Student: Which surface does this minibinder cover on its target, the UPF0102 protein B5G27_14420 from Bacillota?

The target sequence: MAERRGSRFQEQQRKSTRQTGTDYERAAGYYLEQLGYEILEYNYRCRAGEIDLIAKDGEYLVFCEVKYRSDGRKGSPLEAVGAGKQRTIFRCAMFYLAEHHIDDVPCRFDVVGIEGAEVVHIKNAFAG

The starting binder, 64 residues long: MLLREIYEAWARLVREQLRAARAAGDEALTRKVERELYLFAFLKRHGLETPEGKAVIEEIRRDR

Here is the predicted structure of the unmutated complex.
Amino acid sequence: MAERRGSRFQEQQRKSTRQTGTDYERAAGYYLEQLGYEILEYNYRCRAGEIDLIAKDGEYLVFCEVKYRSDGRKGSPLEAVGAGKQRTIFRCAMFYLAEHHIDDVPCRFDVVGIEGAEVVHIKNAFAG
Amino acid sequence: MLLREIYEAWARLVREQLRAARAAGDEALTRKVERELYLFAFLKRHGLETPEGKAVIEEIRRDR
């Protein structure tokens, strides 16, 4: 069906920060699909918090944090899902597992960092 | 990581948070964190596939 092109680019710019995050999460998903992952869900939210991307890599259920950076760098992009964010991601993963009645599937916590056209994928970025 | 291992990793980080909340005298955060630790310990102990775990999940959904 024809999309409603009546919306102006100006209105979409009010949402550009949220839209930009969604675009990067989609890009991370496309990257993982090239590696053979199955994308299950984007932007899972629960009362405990949110997870940017949930995917399957063979038998592994993968909870992925997506990070993107401007062209400037401070330290390693692999530095640091902080303790606070890790707590939130673990809690939200436990709710996801409970909601889907999963308790015997190996899980993994990855980070996908995107900077321009470059992608850095860290498997088992924390708690492994 | 299995659900039990995810719980243990989470609990380790939360105990650090709990120590900080107690040191700061933040009683509301302390009670919230203590309650969450207790609830998830119960879920970890029983799992989703046992009658006890299923009863807990149903009780949480119904709020009583």

Tutor: It covers one face of a target helix, from A83 to E99, and the loop and strand that follow. The target's F90, M94, F95, L97 and F109 make a hydrophobic patch, with R87 and R91 toward one end and H101 and D103 toward the other. Every structure here, and every gain, loss or tie, is a computed estimate rather than a measurement.

Student: Does the binder mutation L13Y raise, lower or preserve binding?

Tutor: It lowers predicted binding. L13, in the binder's first helix, rests against the target's Q86, R87 and F90. The tyrosine variant has no reliable predicted placement, so its contacts are unknown. A rigid aromatic ring may be too bulky where leucine fits. The starting design remains the incumbent, the best so far.

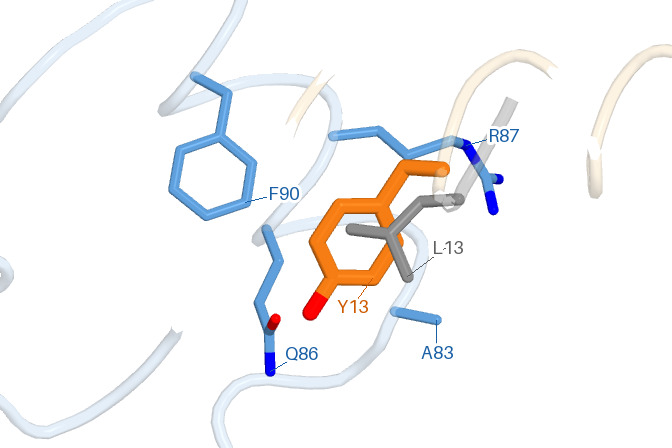
L13Y laid onto the earlier pose, with the old side chain gray, the new one orange, and target A83, Q86, R87 and F90 blue. Each close-up shows one of several predicted models, with close polar atoms joined by dashes; only those that persist from model to model count as bonds in the text.

Student: How should L13W+Q17E rank against the incumbent?

Tutor: Below it, by prediction. Binder L13 and Q17 both lean on the target's R87, and the variant finds no convincing bound arrangement. Glutamate could in principle pair with that arginine, but tryptophan is even larger than tyrosine. Crowding at position 13 would fit both results, though Q17E may contribute here.

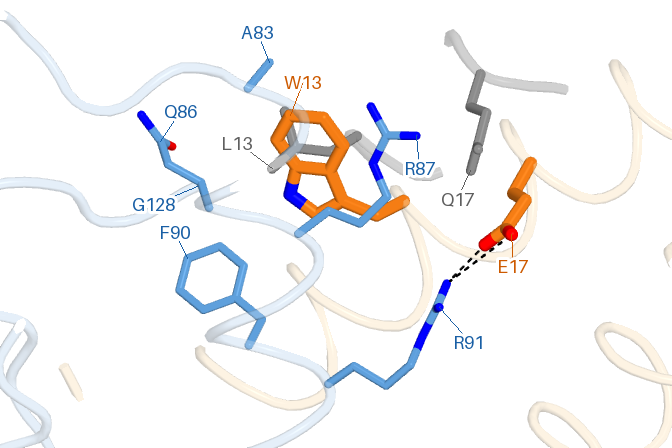
L13W+Q17E near target Q86, R87, F90 and R91.

Student: Is I6A a gain or a loss for binding?

Tutor: A predicted loss. The binder's I6, also in the first helix, nestles among target F90, M94, C107 and F109. How the variant would sit is uncertain, but alanine's lone methyl group probably leaves that hydrophobic hollow underfilled.

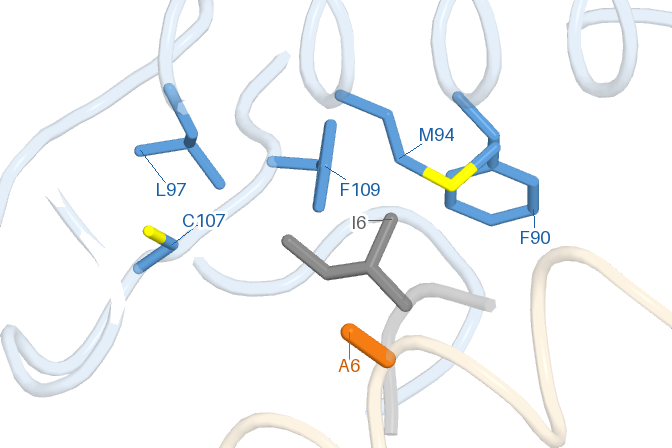
I6A laid onto the earlier pose, among target F90, M94, L97, C107 and F109.

Student: What does M1Y+F40I do to binding?

Tutor: It is predicted to lower it. Binder M1 lies against target F109 and A127, and its backbone hydrogen bonds to that of C107. Binder F40, in the second helix, meets target R91, M94 and F95. The variant gives no trustworthy complex, and with separate sites altered, neither mutation can be singled out.

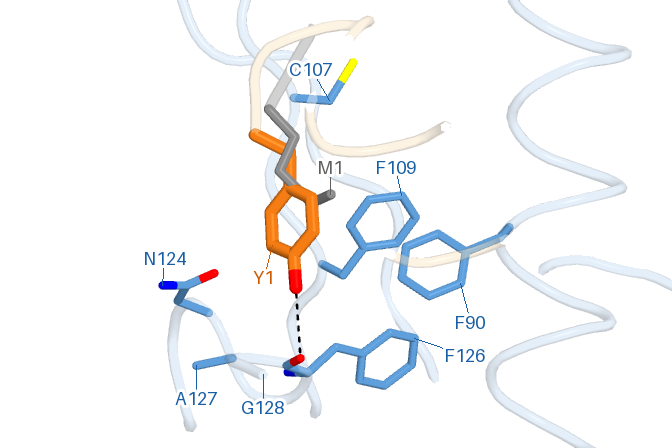
M1Y beside target F90, C107, F109 and A127.

Student: Where does W10M+R61D rank?

Tutor: Below the incumbent in predicted binding. The binder's W10 spreads across target R87, F90, R91 and M94, whereas R61, in its third helix, only grazes target E99. The new contacts can't be established. Losing the broad indole ring is a plausible cost, but so is putting an aspartate near a glutamate.

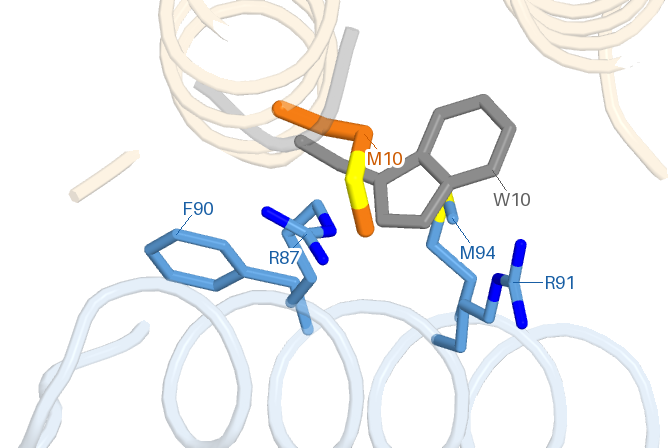
W10M with target R87, F90, R91 and M94.

Student: In your view, is L3F+K32R a gain or a loss?

Tutor: A large predicted gain, and it becomes the incumbent. At the start of the first helix, L3 touches target M94, L97 and D103; F3 keeps just the hydrophobic partners. Elsewhere, binder M1 now reaches target F90, and binder L48 gains contact with target L97 and a backbone hydrogen bond to H101.

In the second helix, K32 has no lasting partner, while R32 comes near the target's R91, a like charge. That suggests phenylalanine is the helpful part, perhaps by seating the binder better, but no variant separates the two.

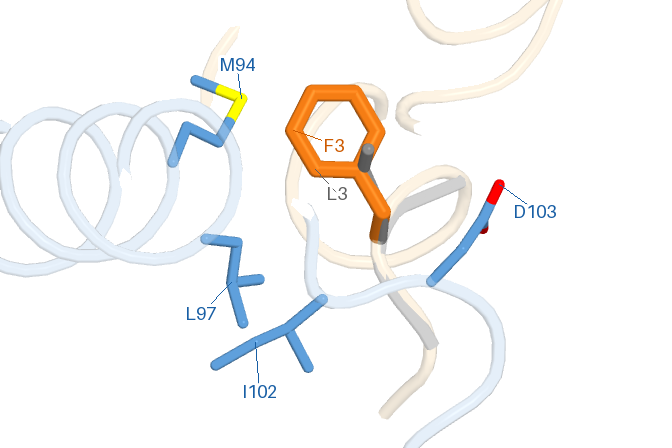
L3F with target M94, L97, I102 and D103.

Student: With those carried forward, does E36Y+L43F raise, lower or preserve binding?

Tutor: It lowers computed binding sharply. Both positions are in the second helix. E36 forms a salt bridge with target R91; tyrosine still lies against R91 and F95 but has no charge to offer. F43 makes fuller contact with target A98 than L43 does, yet binder M1 loses target F90 and binder L48 loses target L97. The missing salt bridge is a likely cost, and the added bulk may also shift the fit.

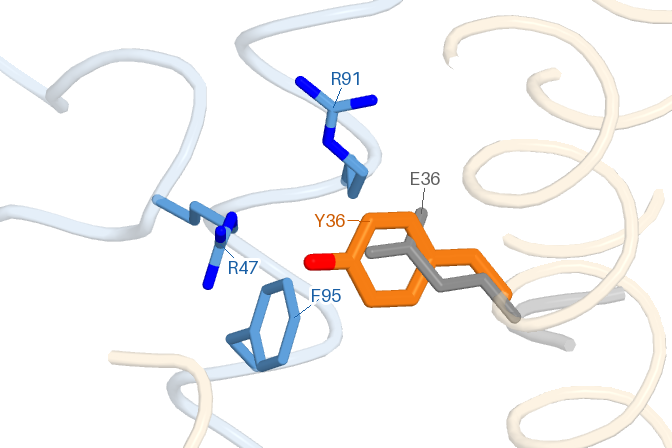
E36Y near target R47, R91 and F95.

Student: How should E49N rank against the incumbent?

Tutor: Above it in the predictions, so E49N is kept. The binder's loop residue E49 touches target H101 and D103, bringing two negative charges together. Asparagine stays against H101 and hydrogen bonds to its backbone. A neutral amide probably helps both by relieving repulsion and by supplying a hydrogen bond donor.

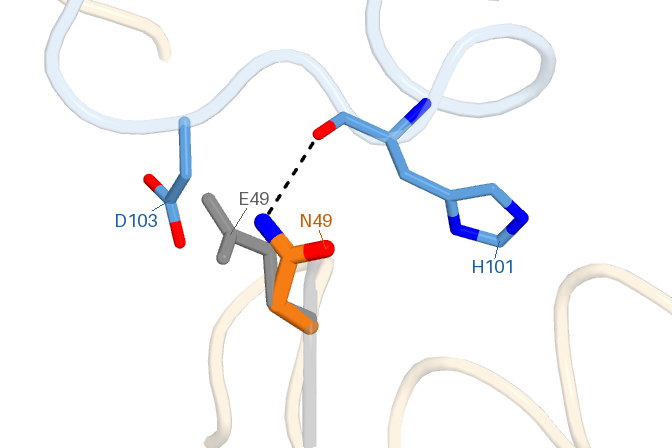
E49N beside target H101 and D103.

Student: Is N49Q a gain or a loss?

Tutor: Seemingly neither; the prediction is a wash. Glutamine keeps the same contact with target H101 and the same bond to its backbone. The neutral amide appears to matter more than the side chain's length. N49 stays.

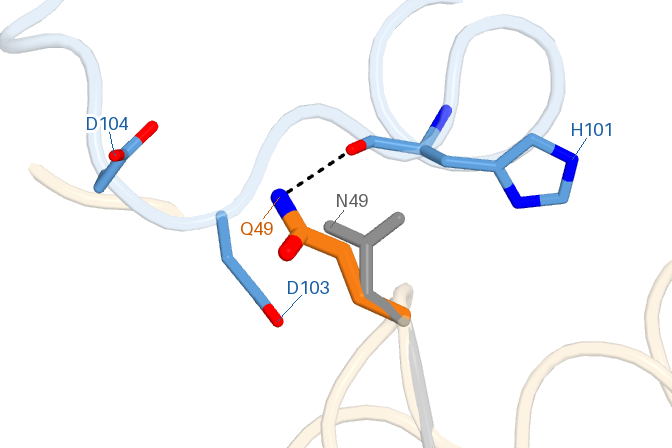
N49Q with target H101, D103 and D104.

Student: Does I57P raise, lower or preserve binding?

Tutor: It lowers modelled binding. I57, in the third helix, rests on target A98 and H101, while proline meets A98 and E99. Binder R61 loses its contact and hydrogen bond with target E99, and binder R64 trades a salt bridge with E99 for a backbone hydrogen bond to target R47. Proline lacks the backbone NH that helices rely on, so it may distort this end of the binder.

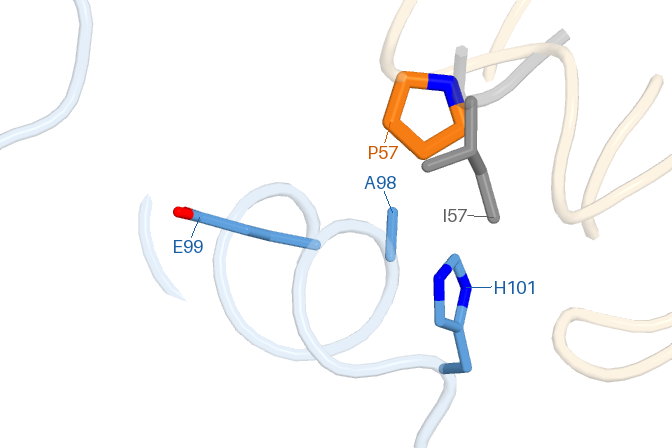
I57P near target A98, E99 and H101.

Student: Where would you rank I6Y?

Tutor: Far below the incumbent, as computed. Tyrosine keeps target F90, M94 and C107, exchanges F109 for L97, and hydrogen bonds to the C107 backbone. Meanwhile binder M1 loses its own backbone bond to C107 and its contacts with F109 and A127. New hydrogen bonds from binder F3 to target D103 and binder Q17 to target R91 don't make up the difference. Taken with I6A, this suggests a site that needs filling, but not so much that M1 is displaced.

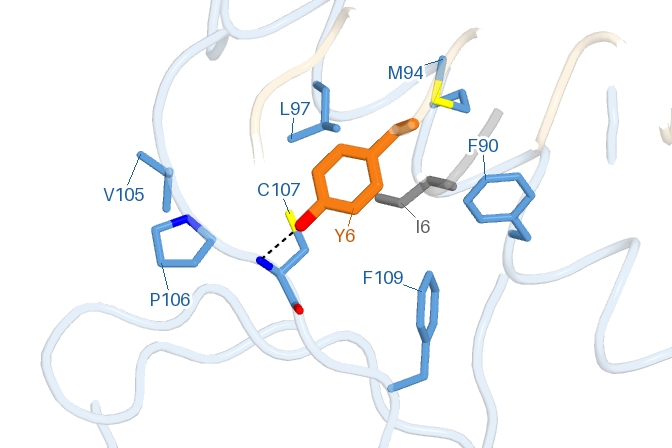
I6Y among target F90, M94, L97, C107 and F109.

Student: Would you call G47K+I60R a gain or a loss?

Tutor: A large predicted loss. The loop residue G47 brushes target D103, and lysine finds no stable partner. Next door, binder L48 loses target L97 and its backbone hydrogen bonds to H101 and D103, although binder F40 picks up target R91. In the third helix, R60 touches target F95 as I60 does. Glycine may permit a loop shape that lysine resists, and arginine may suit the aromatic F95 less well than isoleucine; either could be responsible.

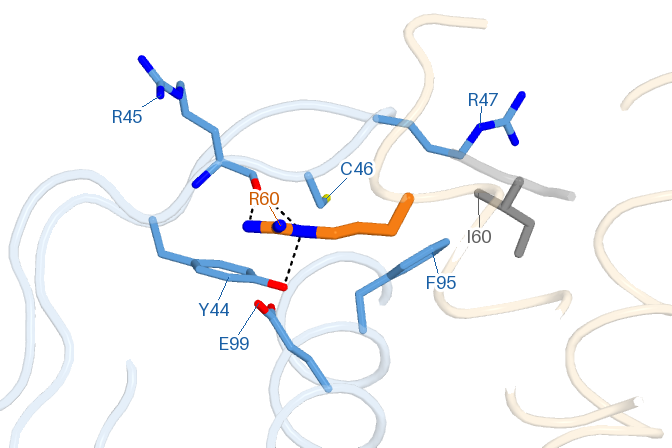
I60R, with the old binder laid onto the new pose, near target R47, F95 and E99.

Student: What happens to binding with A9E+F40L?

Tutor: It is expected to fall steeply. Binder A9 sits against target F90, and binder F40 against M94 and F95. No dependable complex emerges for the variant. Glutamate would bring bulk and charge to a hydrophobic contact, while leucine removes an aromatic ring. Both variants that replace F40 fare worse, but each carries a second mutation.

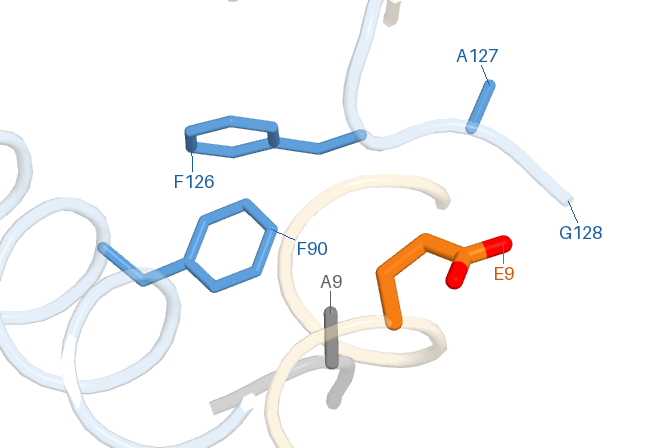
A9E beside target F90, F126, A127 and G128.

Student: How does W10F+G47A rank against the incumbent?

Tutor: Far below it in predicted binding. F10 meets the same target residues as W10, namely R87, F90, R91 and M94, and A47 loses glycine's faint touch on target D103. Binder I57 parts from target H101, and the salt bridge to target E99 passes from binder R64 to R61. These modest shifts don't explain so large a drop. A smaller ring or a less flexible loop would fit the earlier variants at these positions, but neither is tested alone.

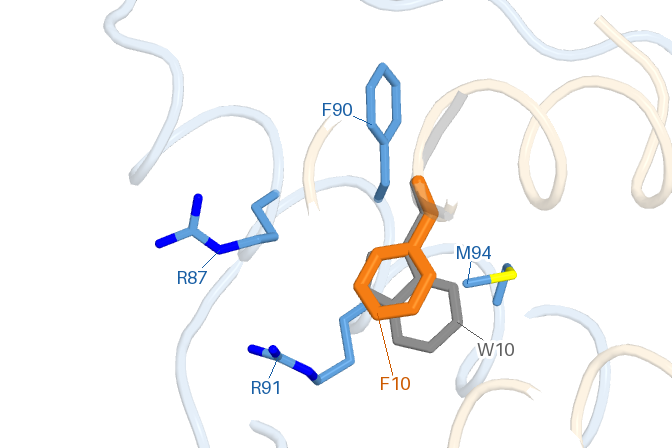
W10F with target R87, F90, R91 and M94.

Student: Is V14A+L39Y a gain or a loss?

Tutor: A predicted gain, and both mutations join the incumbent. In the first helix, alanine retains little of V14's contact with target R87. Position 39, in the second helix, has no persistent target contact as either leucine or tyrosine. Binder R61 and R64 also lose interactions with target E99. The contacts don't account for the improvement; an effect within the binder's own fold is possible.

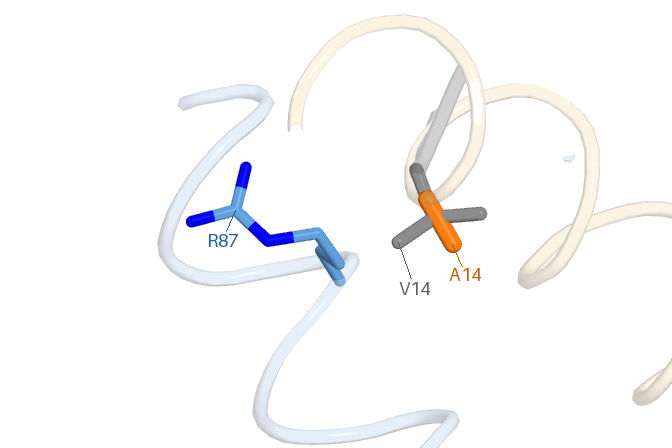
V14A beside target R87.

Student: Does L48M raise, lower or preserve binding?

Tutor: It preserves predicted binding, so the incumbent keeps L48. Methionine in this loop touches the same target residues, L97, A98, H101 and D103, and retains the backbone hydrogen bonds to H101 and D103, though binder N49 no longer rests against H101. Either hydrophobic side chain seems able to support the loop's position.

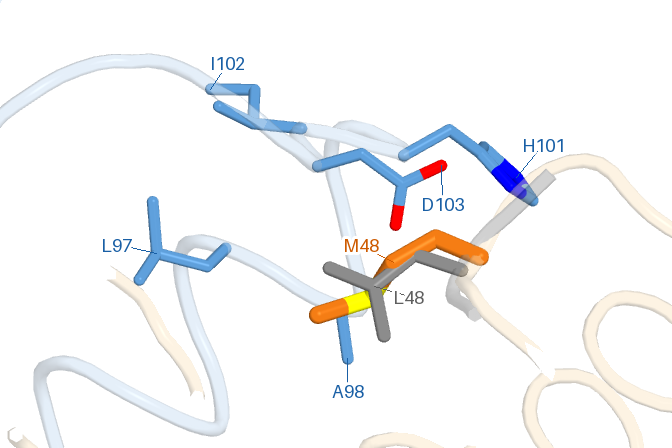
L48M among target L97, A98, H101, I102 and D103.

Student: Which design ranks highest overall?

Tutor: The one carrying L3F+V14A+K32R+L39Y+E49N. Its predicted binding is far better than the start's, and its interface is modelled with confidence.

Its sequence: MLFREIYEAWARLAREQLRAARAAGDEALTRRVERELYYFAFLKRHGLNTPEGKAVIEEIRRDR

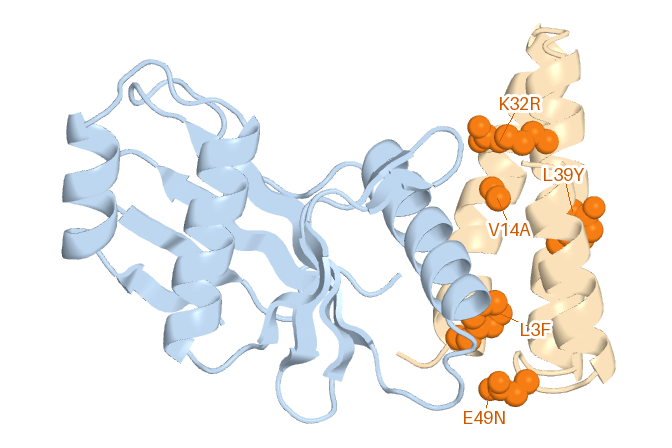
The whole final complex, with the target pale blue, the binder pale orange, and side chains that differ from the start as orange spheres.

Student: What does this target want from a binder?

Tutor: The predictions favor closely fitted hydrophobic side chains over the target's F90, M94, F95 and L97. On the binder, that means a medium aliphatic residue at 6 and at 13, as I6 and L13 provide. Paired mutations also support, less directly, F3, a small A9, the broad ring of W10, F40 and I60.

Around that core, they favor backbone hydrogen bonds from binder M1 to target C107 and from binder position 48, leucine or methionine, to target H101 and D103. Position 49 does best with a neutral amide, and an acid at 36 appears to suit the target's R91.

They disfavor alanine or tyrosine at binder position 6, large aromatics at 13, proline at 57 and a negative charge beside the target's D103. Replacing binder G47 also looks risky. An added contact is worth judging by what it displaces, especially when those backbone bonds are at stake.